The starting design was a 72-residue minibinder that lay with its first and fourth helices against a mostly helical face of the ribonuclease P protein component from Neorickettsia. All the structures and effects described here are computational predictions, judged at the binding interface, with nothing measured.

Target sequence: MRLRGVKILSGRTFRYYQCNSFGCRSGSILLLISRGTTVEPVVGFIVTKKVGSAVKRNKVRRKLRGLLPFLVSMKKLLNRAYIFIPSPASVFSDFSAMREDVLSCLERAGRSH

Starting binder: MTLAELIDEFIEDPTKFSFEGVKKLFEEGKISEEDYNRLKEAFEKVKATGSAEHKFAFMALLHDARDKYEDQ

Folding the sequences together gives this model.
């Protein structure tokens, strides 16, 4: 499955990137960014049952995915793998707050790596 | 088509997104005229500029509408 301008991680590659990334947390969002480069930007989402019911998890996942058109348009995603891992608190985050947390993580990662 | 599905459609490809799904929801009485007009105005800006901020603003309104009309 492919979103415009990015590739979605398959289940077979999730574990590799979970083990081979550095992490950055802001608010309710943990962002893992691969240490190595990829051919194109690749994104993945890990929304665990700790976030809540299936309805709540889908809502959070959709909000995170909803940032992709903005991030792609702003060219904020490099040729790396990005794994978005919301905490249970993300259920209460509005869309603007979620964007600021993701941008904070991307900025800090750019300064350190 | 639901607002959740319309959100998913915009995520997949903003340039191929059709506003007809939103219009149909309004015609079916599933969203208010006020919310429809706000969505329409925001989408016109996406079409006119393609800017990241206009895409974000339109998506924010789609999420607000989904929360208001389809949250549960």

On helix 1 of the binder, A4 and I7 rested against target R62, D8 formed salt bridges with target R62 and R65, and I11 lay on target L3, R65 and G66. Binder F10 and the loop residue P14 touched target P69. From helix 4, F56, M59, A60 and H63 gathered around target F95. Binder E53 paired with target R99, while binder D67 and D71 met target K59.

The first mutant was M59L, replacing a helix 4 methionine that lay against target G66 and F95. By the model, it was less likely to bind than the start. Leucine touched the same residues, but the binder lost D8's salt bridge to target R65, E12's backbone hydrogen bond to target R4 and P14's contact with target P69. P14 met R4 instead, and binder K55 came near that same positive charge. A branched side chain may have fitted less easily here, disturbing helix 1.

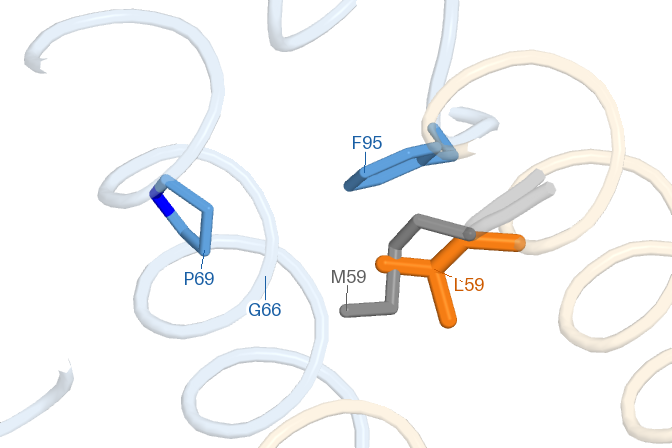
M59L near target G66, P69 and F95, with the old side chain in gray, the new one in orange and target residues in blue. Only one of the repeated predictions is pictured each time, with dashes for its possible hydrogen bonds; only those that persist from model to model count as bonds in the text.

E70D shortened an acidic side chain on helix 4 that had no steady contact with the target. The predicted likelihood of binding fell. Aspartate made no steady contact either, and binder D8 lost its salt bridge to target R65. The local contacts do not explain that distant effect.

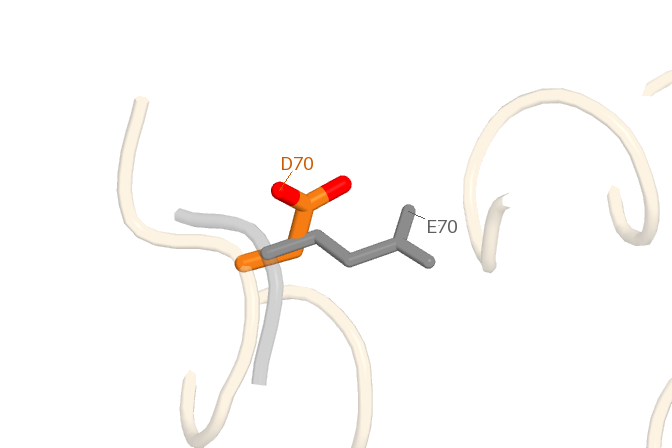
E70D, with no target residue close enough to be drawn.

D8G removed the helix 1 side chain that paired with target R62 and R65. This mutant was far less likely to bind, according to the model, which could not place it reliably on the target. Losing a negative charge beside these arginines was a plausible cause, and glycine also tends to destabilize helices.

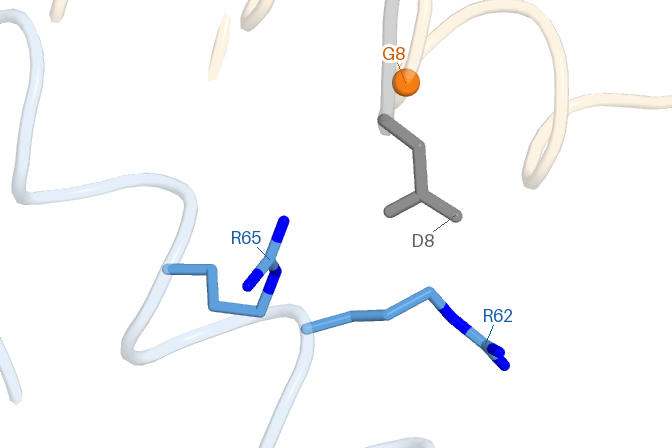
D8G beside target R62 and R65.

D8A replaced the same arginine-facing aspartate with alanine. Again the model made binding far less likely and found no dependable placement. Since alanine suits helices well, the missing carboxylate was a better explanation for both results than glycine's flexibility.

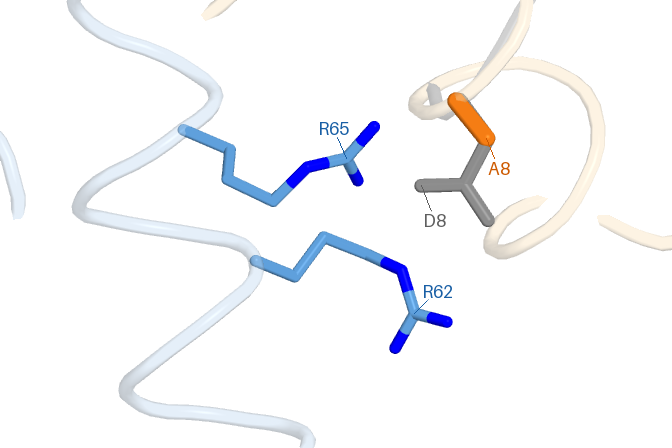
D8A laid onto the earlier design's pose, beside target R62 and R65.

H63Q changed a helix 4 histidine that sat against target R62, K63 and F95. The model rated this mutant more likely to bind, and it became the best design so far. Glutamine gave up F95, stayed against K63 and formed a hydrogen bond to the backbone of R62. Binder R66 now leaned on target R62, while binder E12 lost its backbone bond to target R4. The flexible amide's new hydrogen bond probably helped.

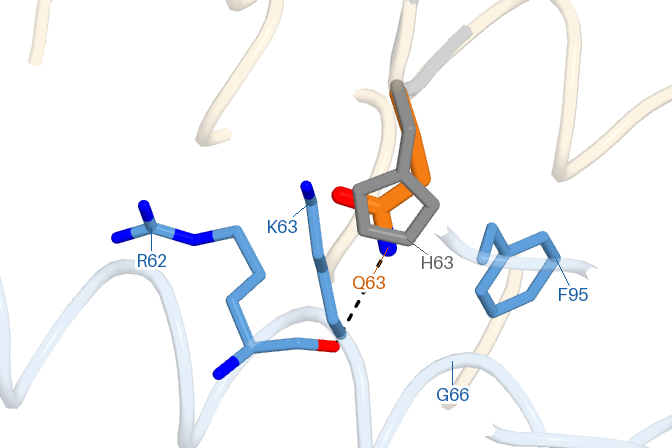
H63Q among target R62, K63, G66 and F95.

M59L was then made in the H63Q design, where the methionine still touched target G66 and F95. Binding became far less likely by the model, and no reliable arrangement of the complex emerged. With glycine offering no side chain, this spot lay close to the target's backbone, and a slender, flexible methionine may have followed that surface better than leucine.

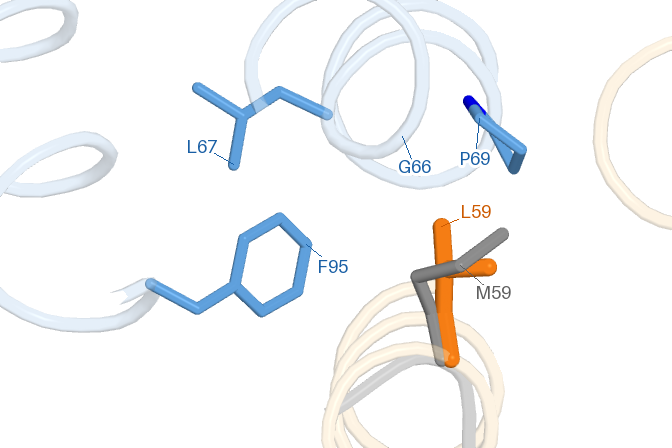
M59L laid onto the earlier design's pose, near target G66, L67, P69 and F95.

D67E, also in the H63Q design, lengthened the helix 4 aspartate that formed salt bridges with target K59 and K63. The result was a large drop in the modelled chance of binding. The binder shifted on the target, and the glutamate had no steady partner. Because the charge was unchanged, the lysines seemed to need the carboxylate at aspartate's shorter reach.

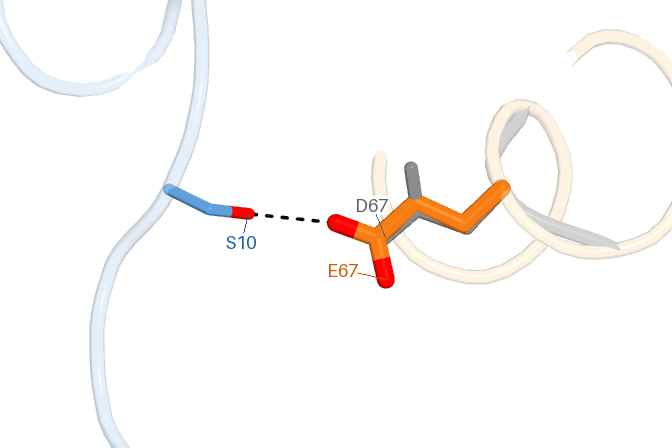
D67E with the old binder laid onto the new pose, near target S10.

M59L/Q63H/E70D altered the methionine on target G66 and F95, the glutamine bonded to target R62's backbone, and a glutamate without steady contacts. Against the H63Q design, the model judged it far less likely to bind. L59 kept methionine's partners, H63 returned to target R62, K63 and F95, and D70 remained unpaired. Binder D8 and R66 gained contacts with target R62 and K59, respectively, but binder F10 and P14 left target P69, and I11 left target R65. Each change had been the less favored option in a single comparison, so the loss could have been shared.

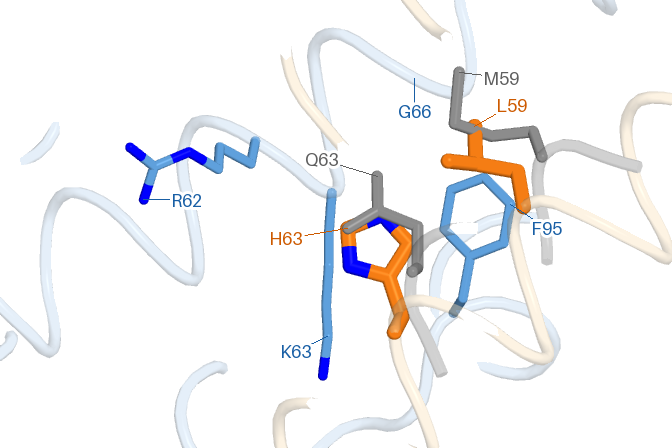
Q63H and M59L near target R62, K63, G66 and F95.

Q63W put tryptophan in place of the glutamine that touched target K63 and bonded to target R62's backbone. Its predicted prospects of binding were far lower, and the model could not settle on a placement. A site that accepted histidine and glutamine probably lacked room for the large indole.

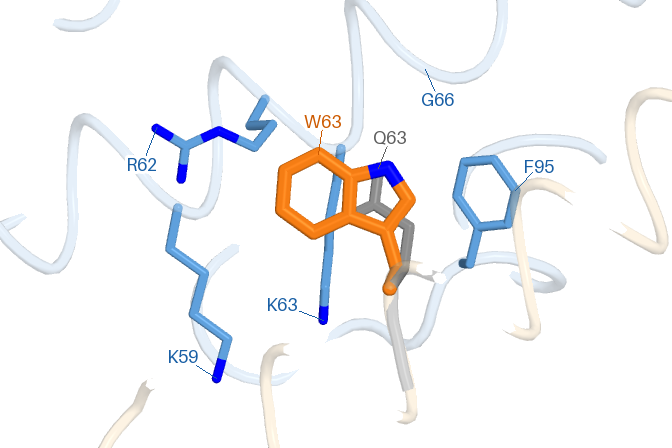
Q63W laid onto the earlier design's pose, among target K59, R62, K63, G66 and F95.

E12D/E53Q/Q63L changed a helix 1 glutamate that grazed target M1, R2 and L3, the glutamate paired with target R99, and the same hydrogen-bonding glutamine. The model found this combination far less likely to bind and gave it no trustworthy position. Q53 could not form a salt bridge, and L63 could not make a side-chain hydrogen bond. Either might have mattered, but none of these mutations was tested alone.

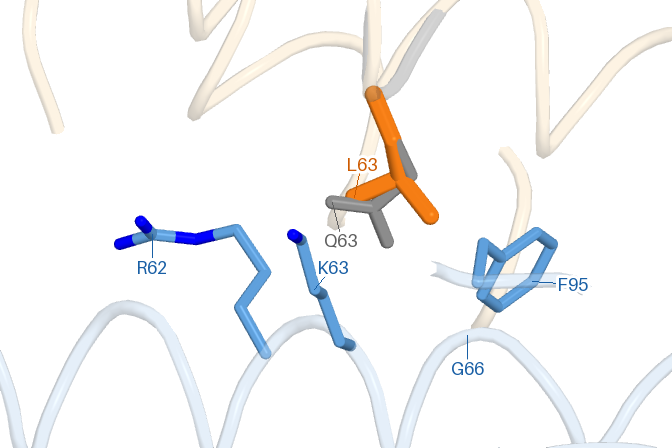
Q63L laid onto the earlier design's pose, near target R62, K63, G66 and F95.

I11Y replaced the helix 1 isoleucine nestled against target L3, R65 and G66. By the model, the likelihood of binding dropped sharply, leaving the binder's position uncertain. Tyrosine was probably too long, and perhaps too polar at its tip, for a spot suited to a compact hydrophobic group.

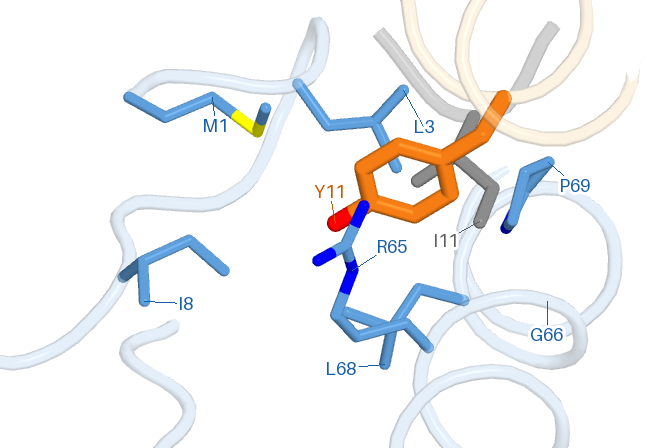
I11Y with nearby target residues including L3, R65, G66 and P69.

D8E lengthened an aspartate that, in the H63Q design, only brushed target R62 and R65. The mutant was about as likely to bind as its parent, by the model, and was not carried forward. Glutamate formed a salt bridge with R65. Taken with the glycine and alanine results, this suggested that charge mattered more than length at binder position 8.

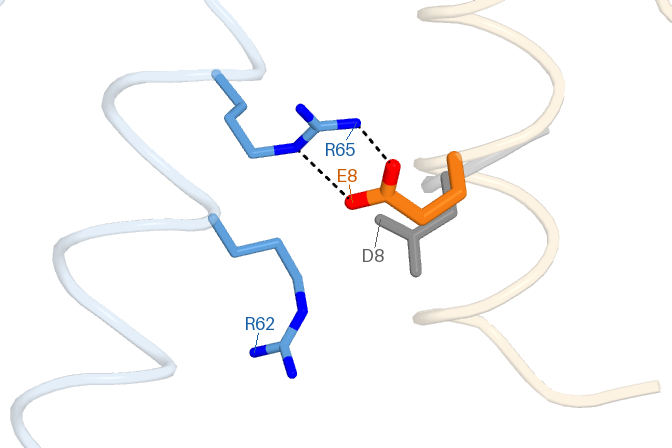
D8E beside target R62 and R65.

E12K/M59K/R66F replaced the glutamate grazing the target's N-terminus, the methionine on target G66 and F95, and an arginine that pressed against the likewise positive target R62. The model considered binding far less likely and could not dock the mutant with any certainty. Adding lysines against a basic surface, one of them at a hydrophobic contact, was a reasonable suspect, although the individual effects could not be separated.

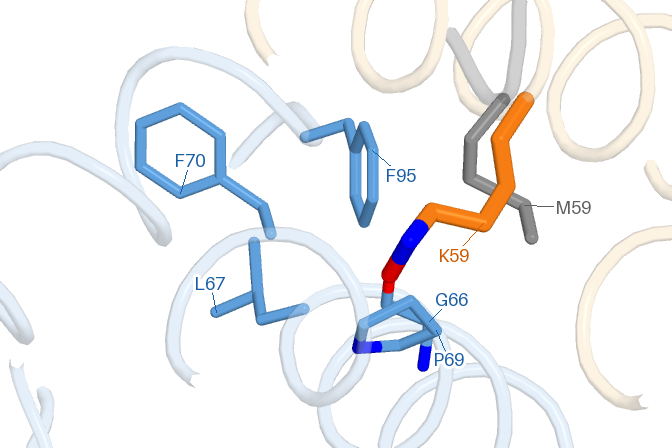
M59K near target G66, L67, P69, F70 and F95.

S32T/Q63H/R66D changed a loop serine with no steady target contact, the glutamine bonded to target R62's backbone, and the arginine crowding that same R62. This mutant was more likely to bind than the H63Q design, by the model, and took over as the best design so far. T32 made no steady contact, and H63 again touched target R62, K63 and F95. D66 formed a salt bridge with R62 and a backbone hydrogen bond with target K59.

Elsewhere, binder I11 gained a backbone hydrogen bond to target R4, and binder P14 and K55 came close to that arginine. Binder F10 and P14 left target P69, and binder A52 left target F70. Turning repulsion into attraction at position 66 was the most plausible source of the gain, but no mutant isolated it.

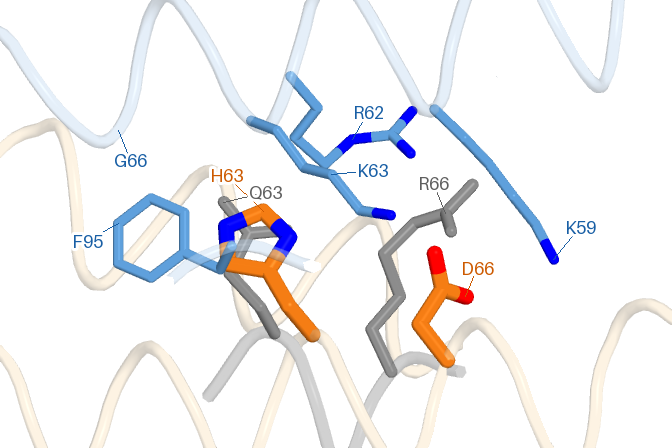
Q63H and R66D among target K59, R62, K63, G66 and F95.

E70D was made in this new background, where the glutamate now rested against target K59. The modelled likelihood of binding was essentially unchanged, so E70 stayed. Aspartate kept the contact and formed a salt bridge with K59, while binder K55 moved away from target R4. Either acid seemed able to serve here, in contrast to the starting design, where the same mutation had been unfavorable.

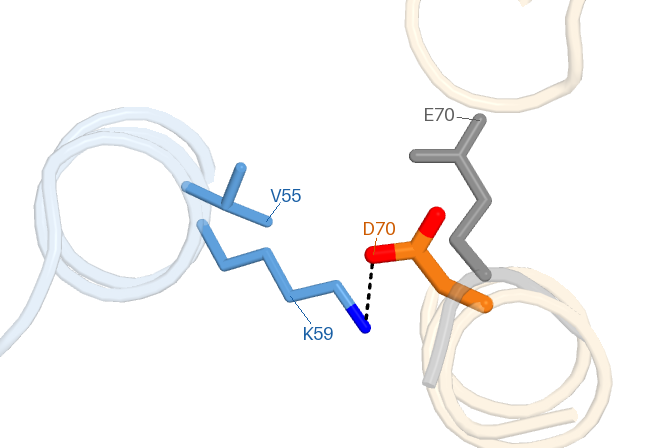
E70D near target V55 and K59.

P14D, made in the S32T/Q63H/R66D design, replaced the loop proline that lay against target R4. The model made this mutant more likely to bind, and it was kept. Aspartate formed a salt bridge with R4, and binder F10 and E12 gained backbone hydrogen bonds to the same residue. Binder A52 regained target F70, and binder K55 no longer sat near R4's positive charge. The acid probably anchored the arginine, and removing proline may have helped the neighboring backbone settle around it.

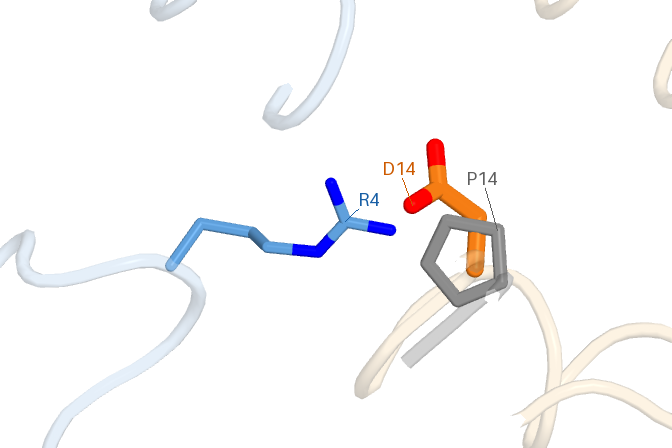
P14D beside target R4.

That mutant was the best design overall: MTLAELIDEFIEDDTKFSFEGVKKLFEEGKITEEDYNRLKEAFEKVKATGSAEHKFAFMALLHDADDKYEDQ

It differed from the start by P14D/S32T/R66D, with position 63 back at histidine. By the model, it was far more likely to bind than the starting design, and its interface was predicted with confidence.

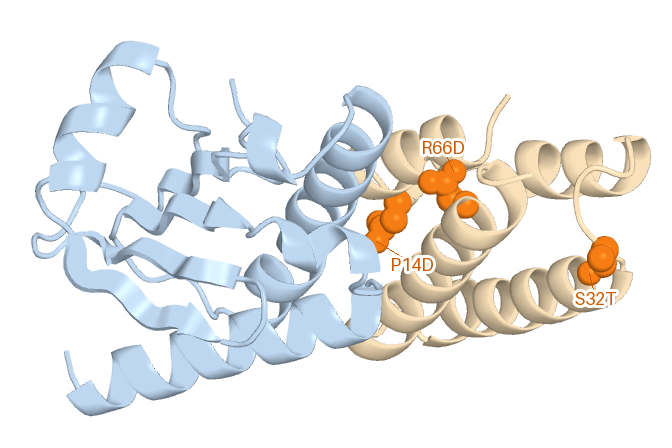
The final complex, with the target in pale blue, the binder in pale orange and the side chains that differ from the start as orange spheres.

For this target, the predictions favored a snug hydrophobic center bordered by acids. On the binder, that meant a compact I11 against target L3, R65 and G66, a flexible M59 over target G66 and F95, and a medium-sized polar residue, histidine or glutamine, at 63. Binder F56 and A60 also stayed on target F95, though neither was varied. Around this center, the model preferred aspartate or glutamate at binder position 8 for the target's R62 and R65, aspartate at 14 for target R4, and aspartate specifically at 67 for target K59 and K63. Aspartate at 66 was probably helpful too, and binder E53, E70 and D71 supplied further salt bridges to target R99 and K59. The predictions argued against removing the charge at 8, lengthening 67, or placing tyrosine at 11, leucine at 59 or tryptophan at 63. Less directly, they also discouraged adding positive charge against this already basic face.